Nanobody variants against a DUF4936 family protein

A lone aspartate marks the edge of an otherwise largely uncharged, helical site on the target, a DUF4936 family protein from an unclassified Aquabacterium. The binder is a nanobody (VHH). All structures and outcomes here are computed rather than measured, and real binding may differ.

Target sequence: MTTADAAPAKALFIYYKVDPAHAQAFENAVRQMQTALRQSHENLTARLWVRAEAKASAQTWMETYEHPDGVSVLLATLIELAAQDLPAGQIGDRHAEMFSNID

Starting nanobody: QVQLVESGGGLVQAGGSLRLSCAASGFTVSTYTIAWFRRAPGKEREFVAAIRRKDGSTYYTDSVKGRFTISRDHAKNTVSLQMNSLRPEDTAVYYCARLEYYYYGGIPVLYLYWGQGTRVTVSA

The predicted pose of the binder on its target:
């Protein structure tokens, strides 16, 4: 049996702009939320990334969530509900997209 | 004791309306984000609607936008789901849930606290 025989796990990618005046407090809150999610979901990988940009007044951040069995609709919903309680920091829309691993 | 009890389910013809109620005890509904989910036979639970604890902002899955309305009543300590223009594909057990951060030994845990559910059947 090859890796291709396993159902492709879907990962959740969420991105948005961040107000630099609130970035530290917002990062702390996102990391606390991600810690709480890992505690309730064994084997969940949750990470926070920043786009490499030479010069920007507001950065683009990305939250990523991966699980060996894929990120379920229920888990994705829980993440979005929890995100509604994050403090000020996000500018504009929160974009959420599901992707399957090509490999 | 924290408790969520759904009511208002039943049998209704397509095009009809039902109003579901989620009665909360042991906490004040406005202090938590409350959501409705549903589970059709043989399927997983899916999100329907939510009302945010802070400003009462509402959110809906696309298939129910314009037909369903979530609201809360502080005097009765309830969250309601008004369901209009019902379709057979809305047939499901409907659950209300409370979004919760719980601290166990200083470690946060994030989960949904579920009610027991109320059955809605929409006949053609």

Residues are numbered sequentially along each chain, not by an antibody scheme. At the start, the nanobody's CDR3 spans two target helices, one carrying Q32 to S40 and the other L74 to D85. Framework residues F37, F47 and W114 lie against the second helix, and R53 in CDR2 forms a salt bridge with the aspartate, target D85. Each variant is made from the template, the best design so far, and compared with it.

L110F, in CDR3, is predicted to be severely damaging. The leucine sits between the helices, against target A36, L37, L78 and A82, while its backbone hydrogen-bonds to A36 and S40. With phenylalanine the complex cannot be modelled reliably, so the new contacts are unknown. The rigid ring is probably too large for this space, and leucine stays.

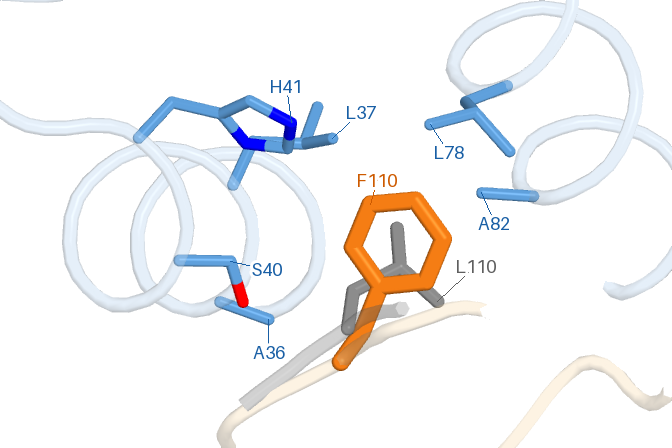
L110F, with the old side chain in gray, the new one in orange, and target A36, L37, S40, H41, L78 and A82 in blue. Each close-up shows one of several predicted models, with close polar atoms joined by dashes; only those that persist from model to model count as bonds in the text.

L99F, near the start of CDR3, ranks worse than the template. The leucine rests on target L81 and A82, a nonpolar patch on the second helix, whereas the variant yields no trustworthy binding geometry. Both side chains are hydrophobic, so size or shape is the likely problem. The mutation is dropped.

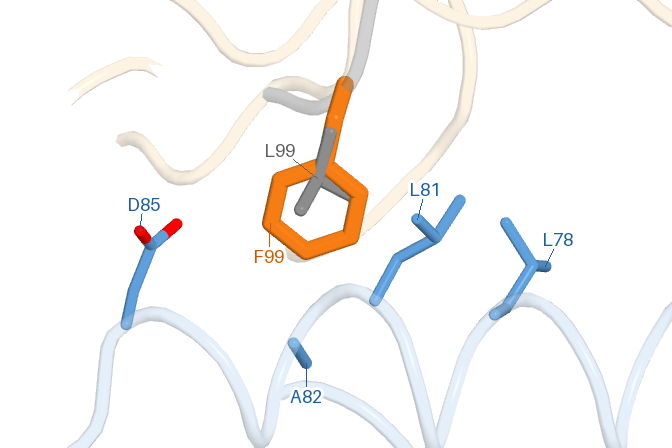
L99F beside target L78, L81, A82 and D85.

Y102F is predicted to be tolerated, with no real change in rank. Neither ring at this CDR3 position keeps a consistent contact with the target, so the hydroxyl presumably has no role at the interface. The template keeps its tyrosine.

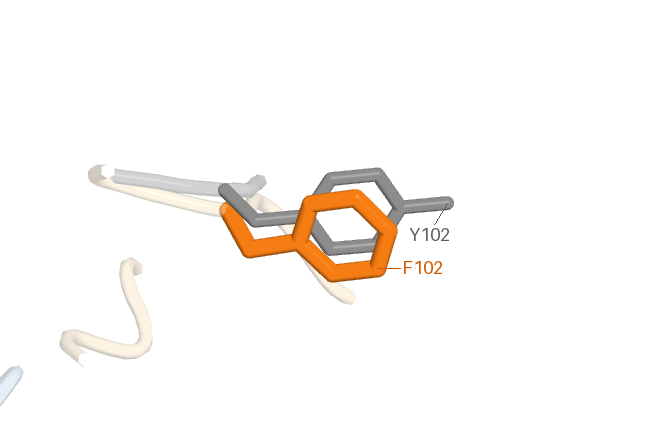
Y102F, with no target residue near enough to draw.

V109Y, also in CDR3, is expected to enhance affinity. Valine contacts only target S40, while tyrosine lies against both Q39 and S40 at the end of the first helix. Its broad ring probably covers a surface that the short valine cannot reach. Binder F47 also picks up a contact with target L81. This variant becomes the template.

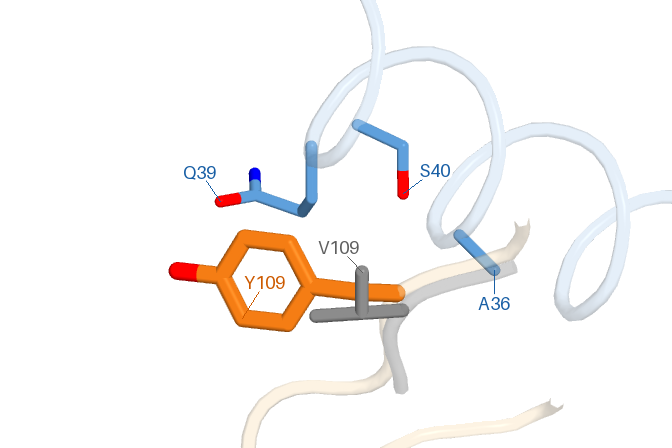
V109Y beside target A36, Q39 and S40.

With Y111N, computed binding goes up. The CDR3 tyrosine only grazes target L78, and asparagine makes light contact with S40 and H41 as well. Hydrogen bonds appear nearby, from binder Y101 to the backbone of target M33 and from the backbone of binder L110 to target H41. A smaller, polar side chain may suit this polar spot and let the loop settle more closely. The mutation is carried forward.

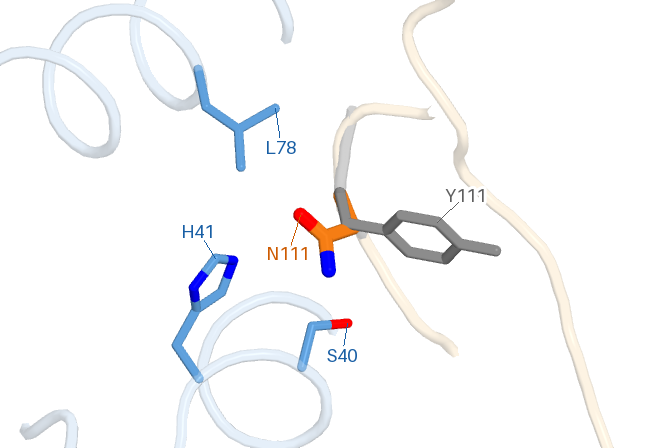
Y111N near target S40, H41 and L78.

Y109F ranks about the same as the template. Phenylalanine lies against target Q39 just as tyrosine now does. This suggests that the advantage over valine comes from the aromatic ring and owes little to the hydroxyl. Tyrosine is retained.

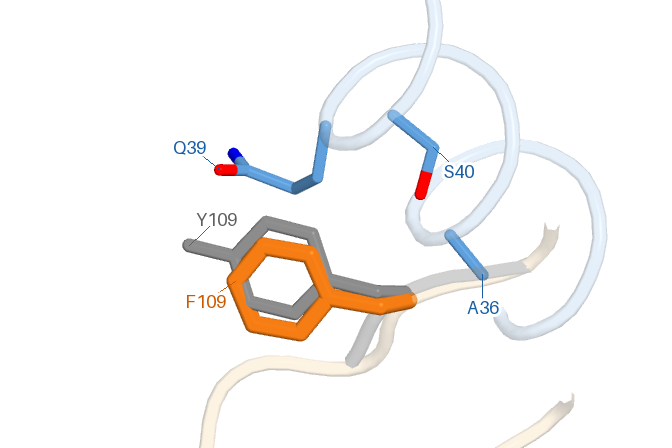
Y109F with target A36, Q39 and S40.

For Y103M, the predicted effect is neutral. The CDR3 tyrosine hydrogen-bonds to target Q32, which methionine merely brushes. That bond seems to be worth little, perhaps because water can satisfy the glutamine equally well. The template is unchanged.

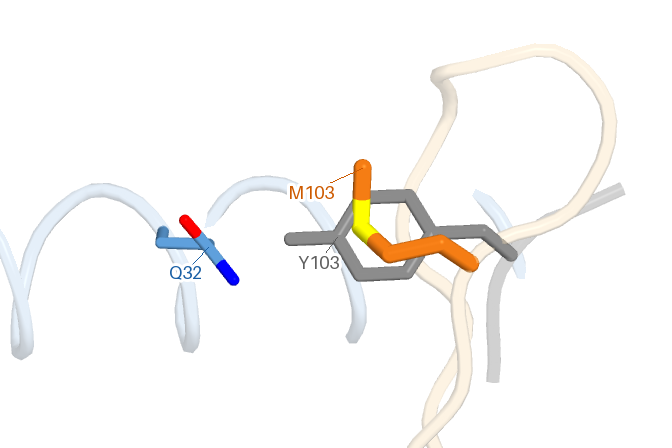
Y103M next to target Q32.

E100N is predicted to be advantageous. Neither residue at this CDR3 position has a lasting contact with the target, and the backbone of binder L110 loses its hydrogen bond to target H41, so the contacts do not explain the gain. Removing a negative charge might help the loop's conformation or its electrostatics, but that is conjecture. N100 joins Y109 and N111 in the template.

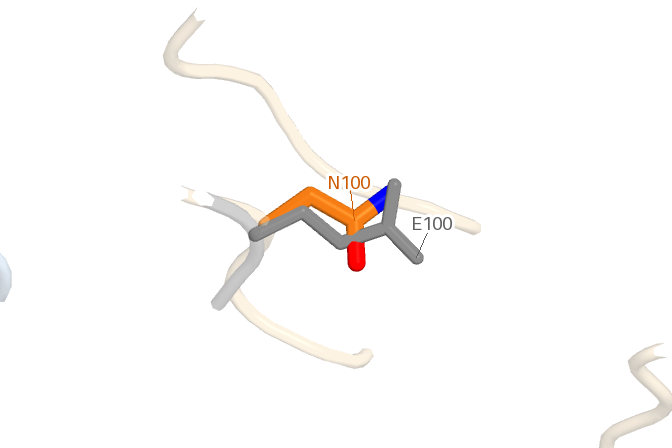
E100N, with no target residue close enough to show.

L112V, toward the end of CDR3, is expected to reduce affinity. Leucine spans target L74 and L78, one helical turn apart, while the shorter valine reaches only L78. The backbone bond from binder L110 to target H41 returns, but apparently cannot make up for the lost hydrophobic packing. Leucine is kept.

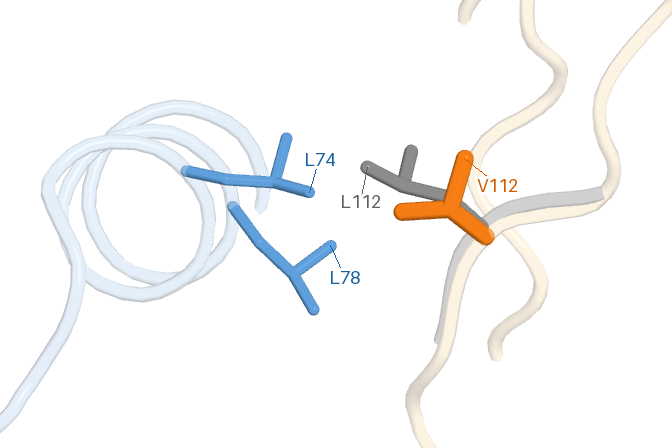
L112V beside target L74 and L78.

For A50L, in CDR2, the predicted effect is strongly negative. Alanine scarcely reaches target L81, and leucine packs against it, but the neighbouring polar contacts suffer. Binder R52 loses a salt bridge with target D85, and its hydrogen bond moves from the backbone of target Q84 to the side chain. Binder Y59 also loses its hydrogen bond to Q84. The added bulk probably displaces these partners, costing more than the new contact gives. Alanine stays.

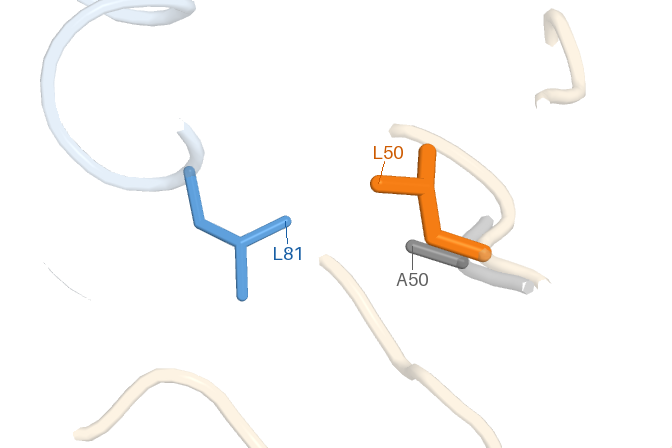
A50L next to target L81.

N111Q leaves computed binding essentially level. In the current template the asparagine hydrogen-bonds to target S40, whereas the longer glutamine simply rests against it, and binder F47 loses its contact with target L81. Either amide serves, so the earlier gain over tyrosine probably reflects lower bulk or greater polarity more than one particular bond. The template keeps asparagine.

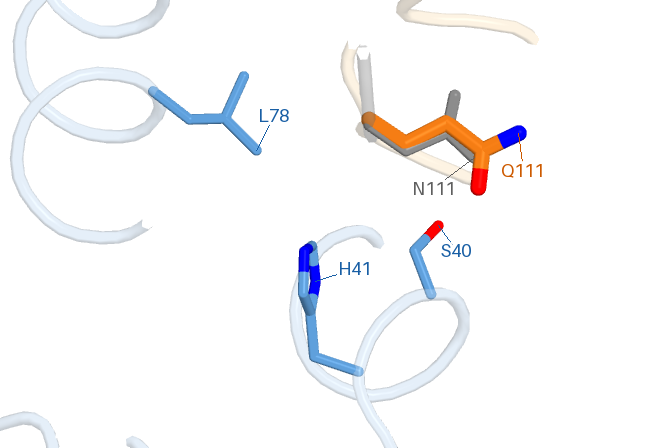
N111Q near target S40, H41 and L78.

I107L is predicted to be tolerated, though without benefit. The CDR3 isoleucine leans on target Q39, and leucine makes only a glancing contact. Close packing here appears dispensable, possibly because binder Y109 also covers Q39. The mutation is not carried forward.

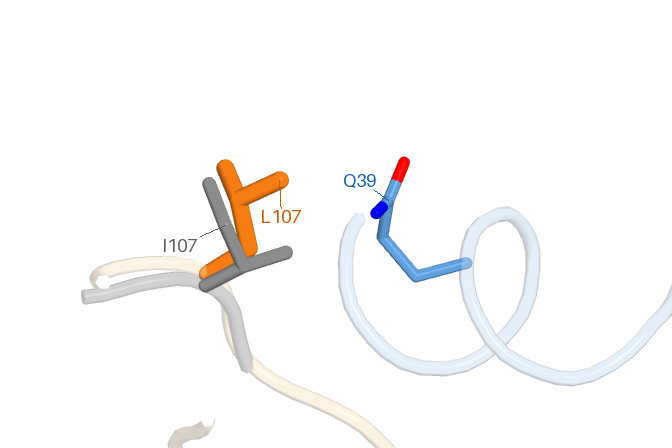
I107L beside target Q39.

With Y101G, computed binding goes down sharply. The CDR3 tyrosine covers target A36 and hydrogen-bonds to the backbone of target M33, while glycine holds no stable contact. Binder Y102 moves onto target Q32, M33 and A36, and binder Y103 loses its bond to Q32. The loop seems to rearrange around the gap without making good the loss, and glycine's flexibility may add to the cost. Y101 remains in the template.

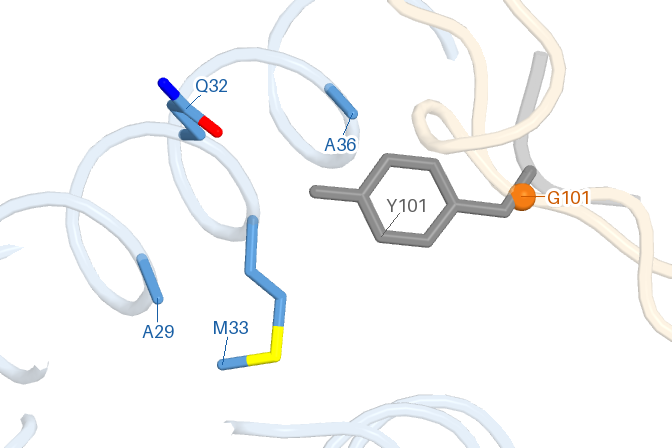
Y101G with target A29, Q32, M33 and A36.

Y59N, in CDR2, ranks level with the template. Tyrosine both lies against target Q84 and hydrogen-bonds to it, whereas asparagine only skims L81 and Q84. The tyrosine's contacts therefore appear to contribute little, and the template stays as it is.

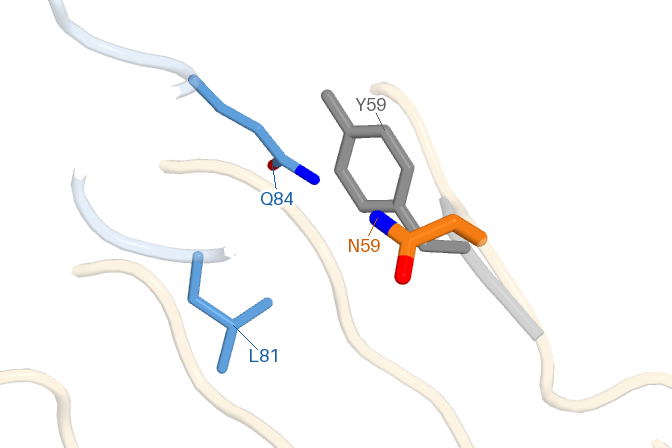
Y59N near target L81 and Q84.

Y59F has a neutral predicted effect and is not adopted. The ring still meets target Q84 but cannot form the hydrogen bond, and binder L99 loses its contact with target L81. Both variants at this position give up the Q84 bond without penalty, so its loss alone is unlikely to explain A50L. Crowding or the disturbance of binder R52 is the more plausible cause there.

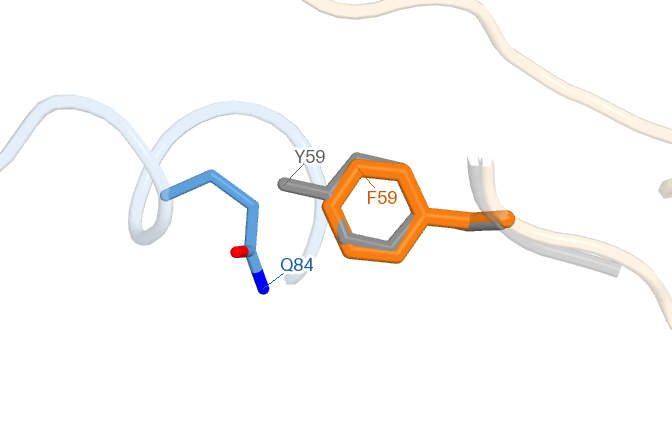
Y59F next to target Q84.

L99W ranks far worse than the template and is discarded. Tryptophan touches the same target residues as leucine now does, L78, L81 and A82, but other parts of CDR3 lose their hold. Binder Y101 no longer bonds to the backbone of target M33, and binder L110 loses both its backbone bond to target A36 and its packing against L78. The large ring probably wedges the loop away from the helices, which fits the poorer rank of phenylalanine at this position.

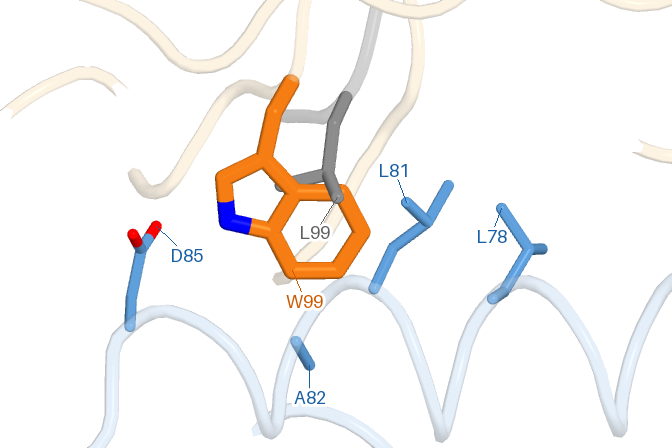
L99W beside target L78, L81, A82 and D85.

The best design overall is E100N/V109Y/Y111N. It ranks far better than the starting nanobody, and its interface is predicted with confidence.

Final nanobody: QVQLVESGGGLVQAGGSLRLSCAASGFTVSTYTIAWFRRAPGKEREFVAAIRRKDGSTYYTDSVKGRFTISRDHAKNTVSLQMNSLRPEDTAVYYCARLNYYYYGGIPYLNLYWGQGTRVTVSA

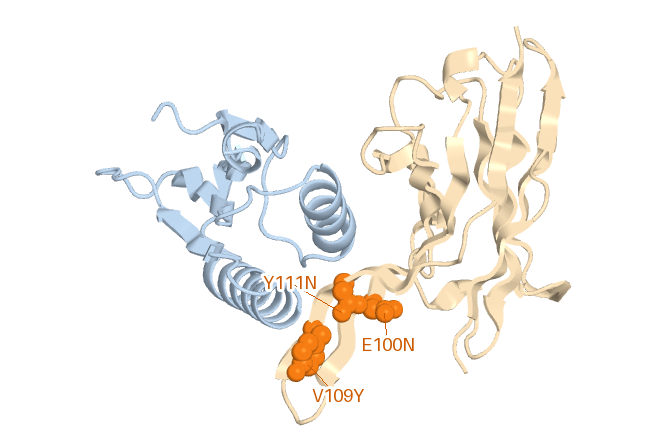
The whole final complex, with the target in pale blue, the binder in pale orange and the side chains that differ from the start as orange spheres.

Against this target, the predictions favor a closely fitted aliphatic core in CDR3. Binder L110 sits between the helices, L99 covers target L78, L81 and A82, and L112 bridges target L74 and L78. Binder Y101 adds a ring over target A36 and a hydrogen bond to the M33 backbone. Around this core, the predictions prefer an aromatic residue at binder position 109 against target Q39, an amide at 111 near target S40, and asparagine over glutamate at 100. Framework aromatics cover target L74 and T77, and binder R52 and R53 pair with target D85, although no variant tests these residues directly.

Binder positions 59, 102, 103 and 107 accept the substitutions tried with little predicted effect. The changes the predictions disfavor are aromatic rings at 99 or 110, a shorter side chain at 112, removal of the ring at 101, and added bulk at 50, where a small residue appears to leave room for CDR2 to engage target Q84 and D85.